These notes follow one nanobody as its sequence is changed, a substitution or two at a time, against a bacterial protein: the Rap1a immunity protein domain-containing protein from Sphingomonadales. The chain shown may be only one domain of it. No laboratory measurements stand behind what follows: structures and binding effects alike are computational predictions.

Target sequence: MVRAGVLAALVAAVWAAPASAQSMRADIFLQKADALAAKGPLALLSGDMGKLKAEMRGSAEQLRAERLAAVKAGQKPVYCPPAQQGNLGVSEILDHFRSIPVAERSRMTTKDAFKRLMMKKYPCPA

Starting nanobody: DVQLVESGGGLVQPGGSLRLSCAYSGSSNTSYAIDWYRQAPGKERELVAGITRLVGVPADSTNYADSVKGRFTISRDSAKNTVYLQMNSLKPEDTAVYYCNADIVIRGKFYTYWGQGTQVTVSS

Residues are numbered sequentially along each chain, not by an antibody scheme. A nanobody usually binds through three loops, CDR1, CDR2 and CDR3, held on a conserved framework. Here CDR1 includes Y32 and D35, CDR2 includes L54, and the long CDR3 includes D103, F110 and T112. The starting design has no reliable predicted placement on the target, so we can't yet say which of these residues touch it. It is our first working design, and each mutant is compared with the working design of the moment.

## Y32S with F110I

This mutant swaps a CDR1 tyrosine for small, polar serine and a CDR3 phenylalanine for isoleucine, which is nonpolar but not aromatic. It is predicted to diminish binding, so the starting design stays. Neither version is placed with confidence, so there are no contacts to compare and the result goes unexplained. What we can say is that the pair removes two aromatic rings.

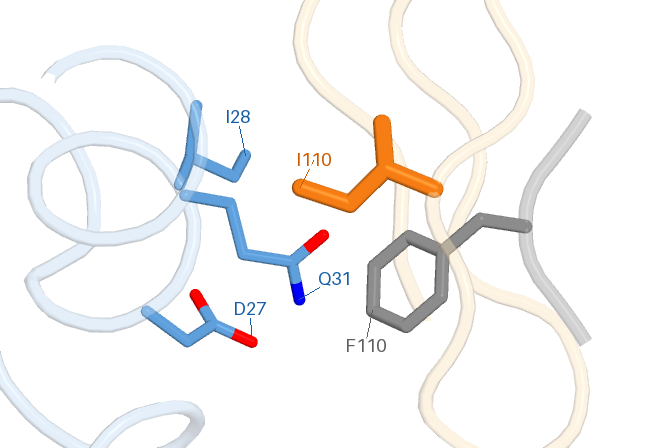
Close-up of F110I with the old binder laid onto the new pose: the old side chain is gray, the new one orange, and the target's D27, I28 and Q31 are blue. These views use one predicted model apiece and draw its polar contacts as dashes; some don't hold up in repeat predictions, and the text doesn't count them.

## D103Y with T112W

Both substitutions put a large aromatic side chain into CDR3, replacing an acid at 103 and a small polar residue at 112. Together they are predicted to boost binding, and this mutant becomes the working design. A dependable placement now appears. The binder's W112 lies against the target's F29, M49, L52 and M56, while Y103 rests on M49 and K53. The likely reason is that broad, nonpolar W112 suits a largely nonpolar patch, though the pair was not separated.

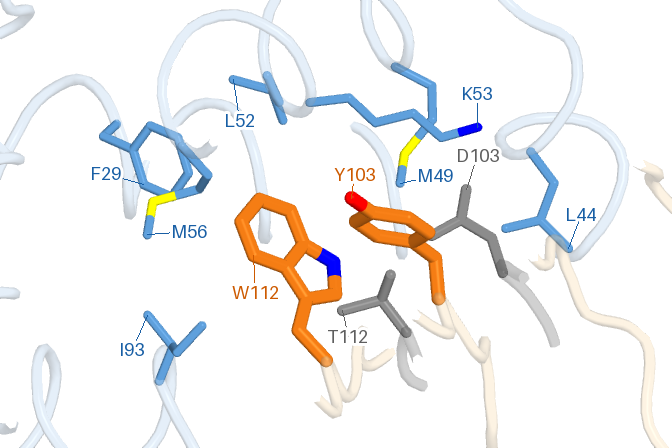
Close-up of T112W and D103Y, with the target's F29, L44, M49, L52, K53, M56 and I93.

## D35I with L54F

In CDR1 an acid gives way to a nonpolar residue; in CDR2 leucine becomes the bulkier, aromatic phenylalanine. Binding is predicted to diminish, and the working design is unchanged. There, the binder's D35 forms a salt bridge with the target's K53, and L54 sits against P41, L44 and L45. The mutant has no trustworthy placement. Isoleucine carries no charge to pair with K53, which may contribute, but L54F changed at the same time.

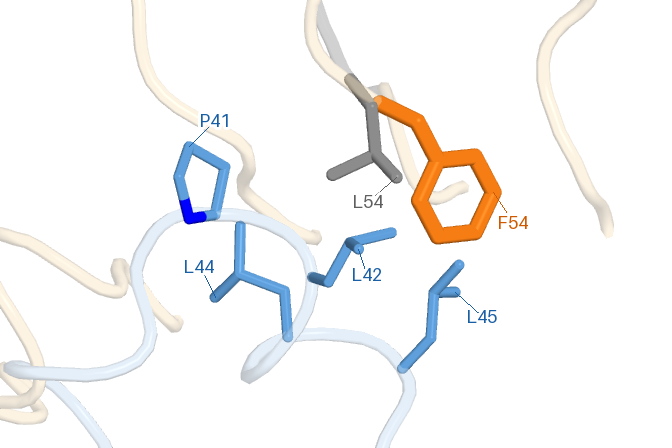
Close-up of L54F, the variant laid onto the earlier design's pose, with the target's P41, L42, L44 and L45.

## D35I with G108W

The same CDR1 substitution returns, now beside a tryptophan in place of CDR3's G108, which has no side chain beyond a hydrogen. This mutant, too, is predicted to diminish binding, and it is set aside. G108 makes only light contact with the target's A37 and A38, so little is lost there directly. The salt bridge from D35 to K53 is again given up, a plausible cost, but with no confident placement for W108 the two effects can't be told apart.

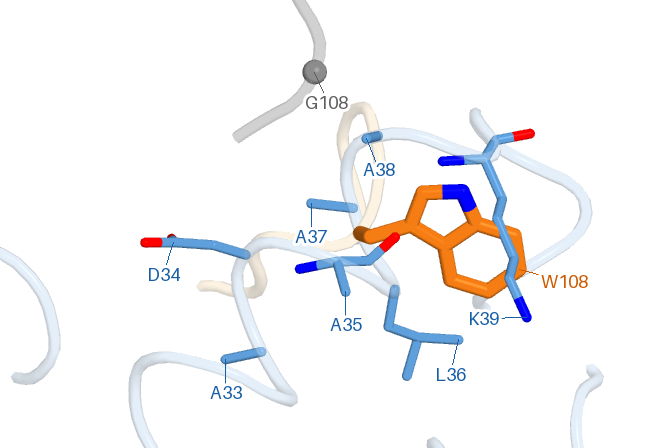
Close-up of G108W, the variant laid onto the earlier design's pose, with the target's A33, D34, A35, L36, A37, A38 and K39.

## Y32R with L54F

Here CDR1's tyrosine becomes positively charged arginine, and CDR2 again receives phenylalanine. The mutant is predicted to diminish binding by a large margin; the working design stands. Y32 only grazes the target's L44, whereas L54 rests on P41, L44 and L45. Neither replacement can be placed with confidence. A charged side chain is a poor match for a leucine, which may be part of the problem.

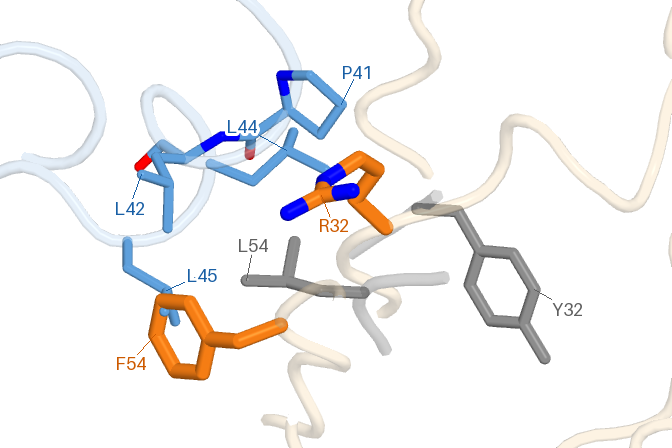
Close-up of L54F and Y32R, the variant laid onto the earlier design's pose, with the target's P41, L42, L44 and L45.

## V105P with F110W

Two nonpolar CDR3 residues are replaced by others: valine by rigid proline, phenylalanine by larger tryptophan. A large drop follows, as this mutant is predicted to diminish binding greatly, and it is not kept. In the working design V105 touches the target's G40 and L44, while F110 lies among A33, L36, A37 and M49. Both sets of contacts vanish along with the placement. Since all four side chains are nonpolar, shape and size are the likelier issue.

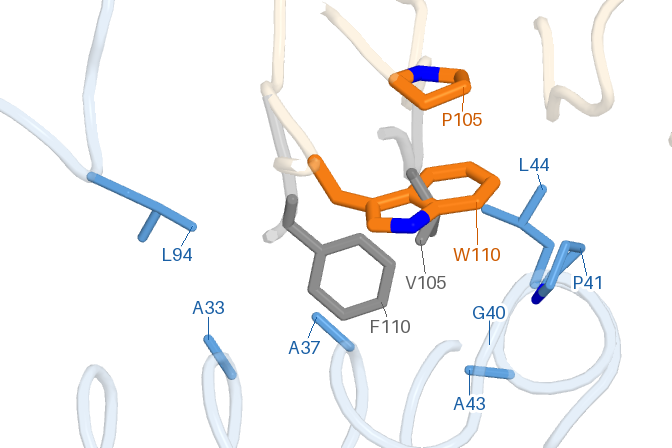
Close-up of F110W and V105P, the variant laid onto the earlier design's pose, with the target's A33, A37, G40, P41, A43, L44 and L94.

## D35I with Y103D

This mutant removes the acid from CDR1 and restores one in CDR3, where the starting design had it. The pair is predicted to boost binding by a large margin, and it becomes the working design. The salt bridge to the target's K53 moves from D35 to D103, and I35 now just brushes that lysine. The pose shifts as well: the framework's Y37 gains a hydrogen bond to K53, and R45 settles against R57 despite their like charges. W114 gives up its contact with the target's F114. One inference is that K53 is better paired with an acid from CDR3 in this pose.

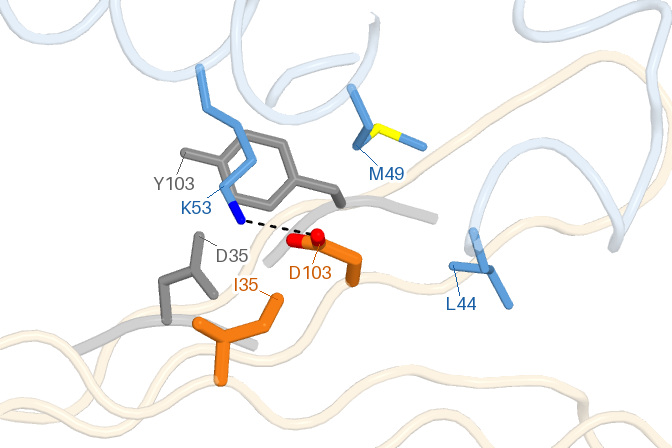
Close-up of Y103D and D35I, with the target's L44, M49 and K53.

## N101K with G108M

Both changes are in CDR3: a neutral polar residue becomes positively charged, and glycine gains a long nonpolar side chain. Binding is predicted to diminish greatly, so the working design remains. N101 had a hydrogen bond to the target's K53; K101 has no steady contact. M108 does gain something, resting on V90 and forming a backbone-to-backbone hydrogen bond with it, but the whole pose is different. Like charges repel, so a second lysine near K53 is probably unwelcome.

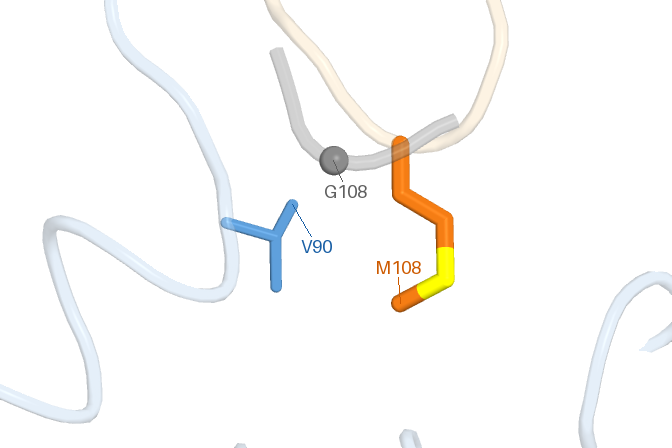
Close-up of G108M, the old binder laid onto the new pose, with the target's V90.

## K109E with W112D

Here CDR3 receives two acids, one replacing a lysine and the other the tryptophan. The mutant is predicted to diminish binding by a large margin and is dropped. K109 had no steady contact to lose, but W112 was touching the target's M49, L52, K53, M56 and V90. No reliable placement survives. A small charged side chain can't replace tryptophan's broad nonpolar surface, which is the likeliest reason, even with K53 nearby.

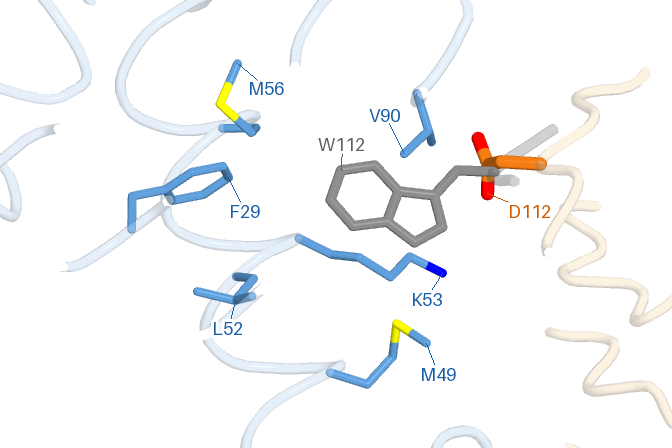
Close-up of W112D, with the target's F29, M49, L52, K53, M56 and V90.

## I35D with D103V

This mutant returns the acid to CDR1 and puts a nonpolar valine at 103. It is predicted to diminish binding, and the working design holds. D35 recovers its salt bridge with the target's K53, but D103's is lost, and V103 touches L44 and K53 instead. As the pose shifts, L54 and F110 gain contact with L44, and W112 with F29; the hydrogen bonds from Y37 and N101 to K53 disappear, as does V105's contact with G40. Losing those polar links to K53 may outweigh the added nonpolar contact.

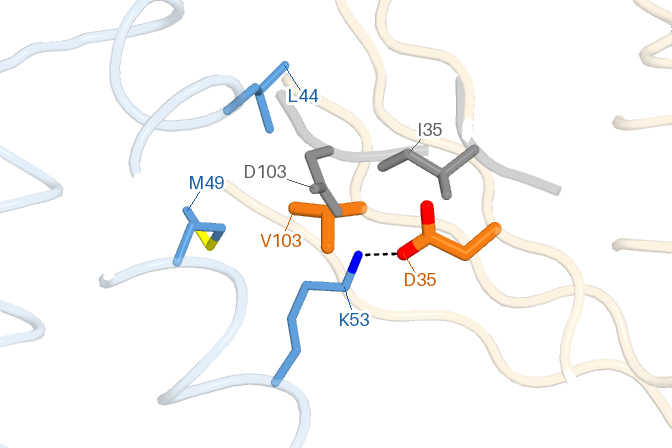
Close-up of D103V and I35D, with the target's L44, M49 and K53.

## Y32L with Y111M

Two tyrosines, one in CDR1 and one in CDR3, become flexible nonpolar residues. Despite the modest look of the change, the mutant is predicted to diminish binding greatly, and it is not carried forward. L32 grazes the target's L44 just as Y32 did. M111 keeps a light touch on V90 but loses the one on S91, and V105 no longer meets G40. These small differences don't account for so large a drop.

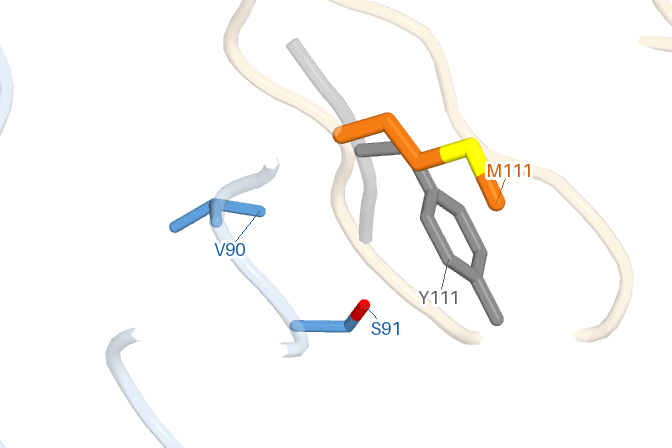
Close-up of Y111M, with the target's V90 and S91.

## G108V with W112F

A small branched side chain is added at 108, and the tryptophan at 112 is trimmed to phenylalanine. Binding is predicted to diminish, though less severely than with W112D and its partner; the working design stays. V108 touches the target's A37 as lightly as G108 did. F112 still meets M49, K53, M56 and V90 but no longer reaches L52. Phenylalanine's smaller surface is a reasonable explanation.

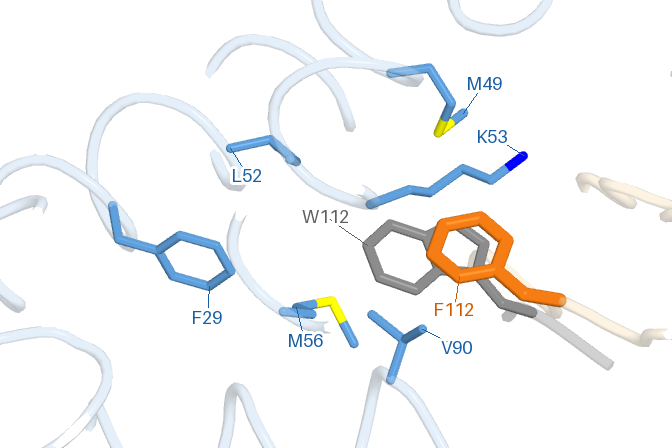
Close-up of W112F, with the target's F29, M49, L52, K53, M56 and V90.

## A33D with D103W

The acid is now moved to another CDR1 position, while 103 becomes tryptophan. This is predicted to diminish binding by a large margin, and the mutant is rejected. D33 does form a salt bridge with the target's K53, where A33 had only grazed L44. W103, however, lies against R57 and A60, in a different overall pose. A salt bridge to K53 is evidently not enough by itself in these predictions.

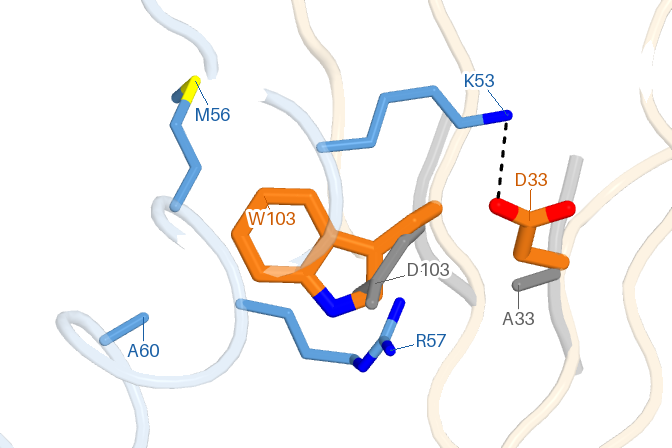
Close-up of D103W and A33D, the old binder laid onto the new pose, with the target's K53, M56, R57 and A60.

## Y32D with D103E

CDR1's tyrosine becomes an acid, and D103 is exchanged for glutamate, which has the same charge on a longer side chain. The pair is predicted to diminish binding greatly, leaving the working design in place. Y32's light touch on the target's L44 and D103's salt bridge with K53 both go, as no dependable placement remains. Charge at 103 is unchanged, so it can't explain the loss; the added length, or the new acid at 32, may.

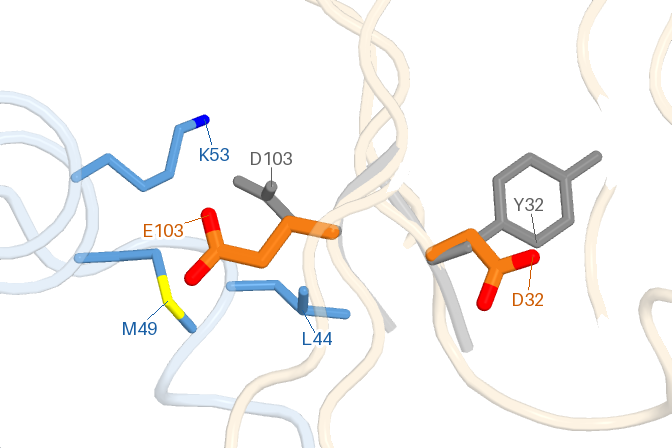
Close-up of D103E and Y32D, the variant laid onto the earlier design's pose, with the target's L44, M49 and K53.

## L54W with V105T

CDR2's leucine becomes tryptophan, and CDR3's valine becomes threonine, similar in size but more polar. Once more the mutant is predicted to diminish binding by a large margin, and the working design is retained. L54 had been resting on the target's P41, and V105 on G40, P41 and L44. Neither new residue is placed with confidence. Threonine's polarity may suit this nonpolar spot less well, but tryptophan's bulk could equally be to blame.

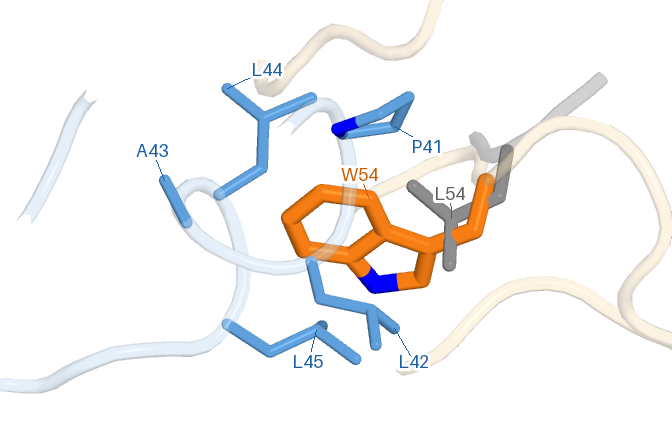
Close-up of L54W, the variant laid onto the earlier design's pose, with the target's P41, L42, A43, L44 and L45.

## L54F with G108W

Both substitutions have appeared before, each with other partners and in an earlier working design. Combined here, they are predicted to boost binding, and this mutant becomes the working design. F54 now touches the target's L44 and L45 as well as P41, where L54 met P41 alone. W108 rests on A38, replacing G108's faint contact with A37. The larger nonpolar surfaces probably help, though we can't divide the credit between them.

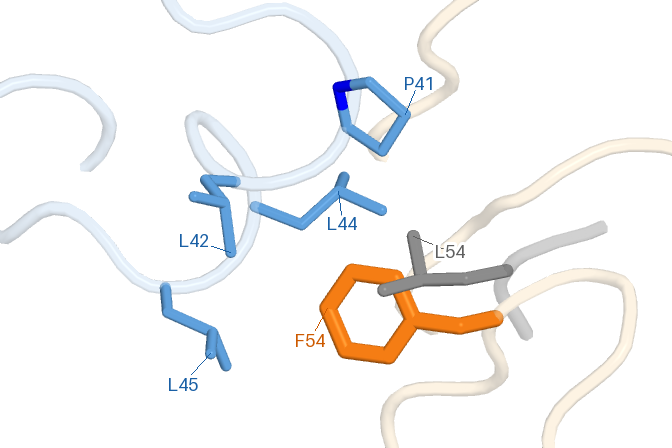
Close-up of L54F, with the target's P41, L42, L44 and L45.

## S31V with T52S

A polar CDR1 serine becomes nonpolar valine, and a CDR2 threonine loses a methyl group to become serine. The mutant is predicted to diminish binding greatly and is not adopted. S31 had brushed the target's P41 and L44, while T52 sat against L44 and L45; neither replacement has a reliable placement. Serine offers less nonpolar surface to those leucines, which may matter, but S31V is not separated from it.

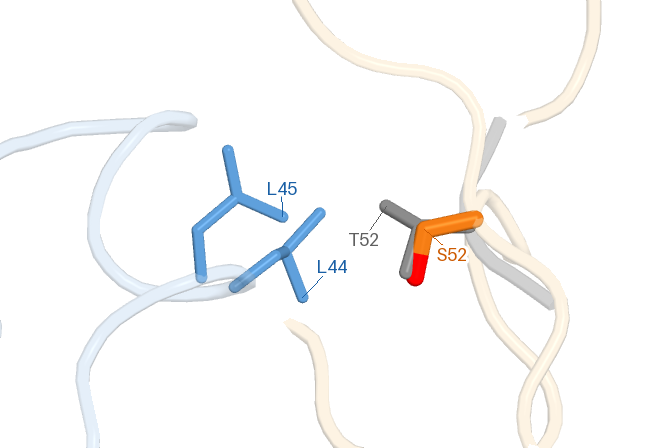
Close-up of T52S, the variant laid onto the earlier design's pose, with the target's L44 and L45.

## The best design and what this target wants

The best design overall is the mutant that joined L54F and G108W. It differs from the start by D35I, L54F, G108W and T112W, and is predicted to bind far better, with a confidently modelled interface.

Final nanobody: DVQLVESGGGLVQPGGSLRLSCAYSGSSNTSYAIIWYRQAPGKERELVAGITRFVGVPADSTNYADSVKGRFTISRDSAKNTVYLQMNSLKPEDTAVYYCNADIVIRWKFYWYWGQGTQVTVSS

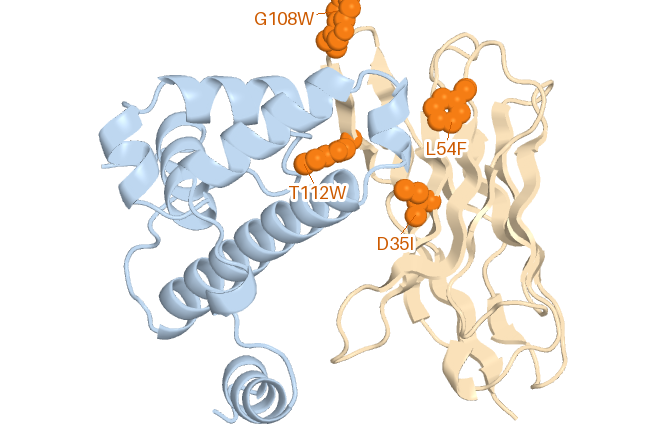
The whole final complex, with the target pale blue, the binder pale orange, and the side chains that differ from the start shown as orange spheres.

The predictions favor a nanobody that covers a mostly helical, nonpolar surface and answers its one central positive charge. At 112, they favor a large aromatic: tryptophan spans the target's M49, L52, K53, M56 and V90, and the mutants with phenylalanine or aspartate there both fare worse. At 103, aspartate pairs with K53. Tyrosine, valine, tryptophan and glutamate all belong to weaker designs, though always with a second change. N101 and Y37 add hydrogen bonds to K53, and another positive charge nearby is best avoided.

Around the target's G40, P41, L44 and L45, compact nonpolar contact is favored, from V105, T52 and F54. F110 fills the neighboring stretch of A33, L36, A37 and M49, and no tested mutant that replaces V105 or F110 improves on its working design.

Context matters as much as chemistry. D35I, L54F and G108W each appear in losing pairs before appearing in a winning one, so a substitution that fails in one setting deserves another look when its neighbors or the pose change. Changes at Y32 never helped, but each came with a partner, so that caution remains tentative.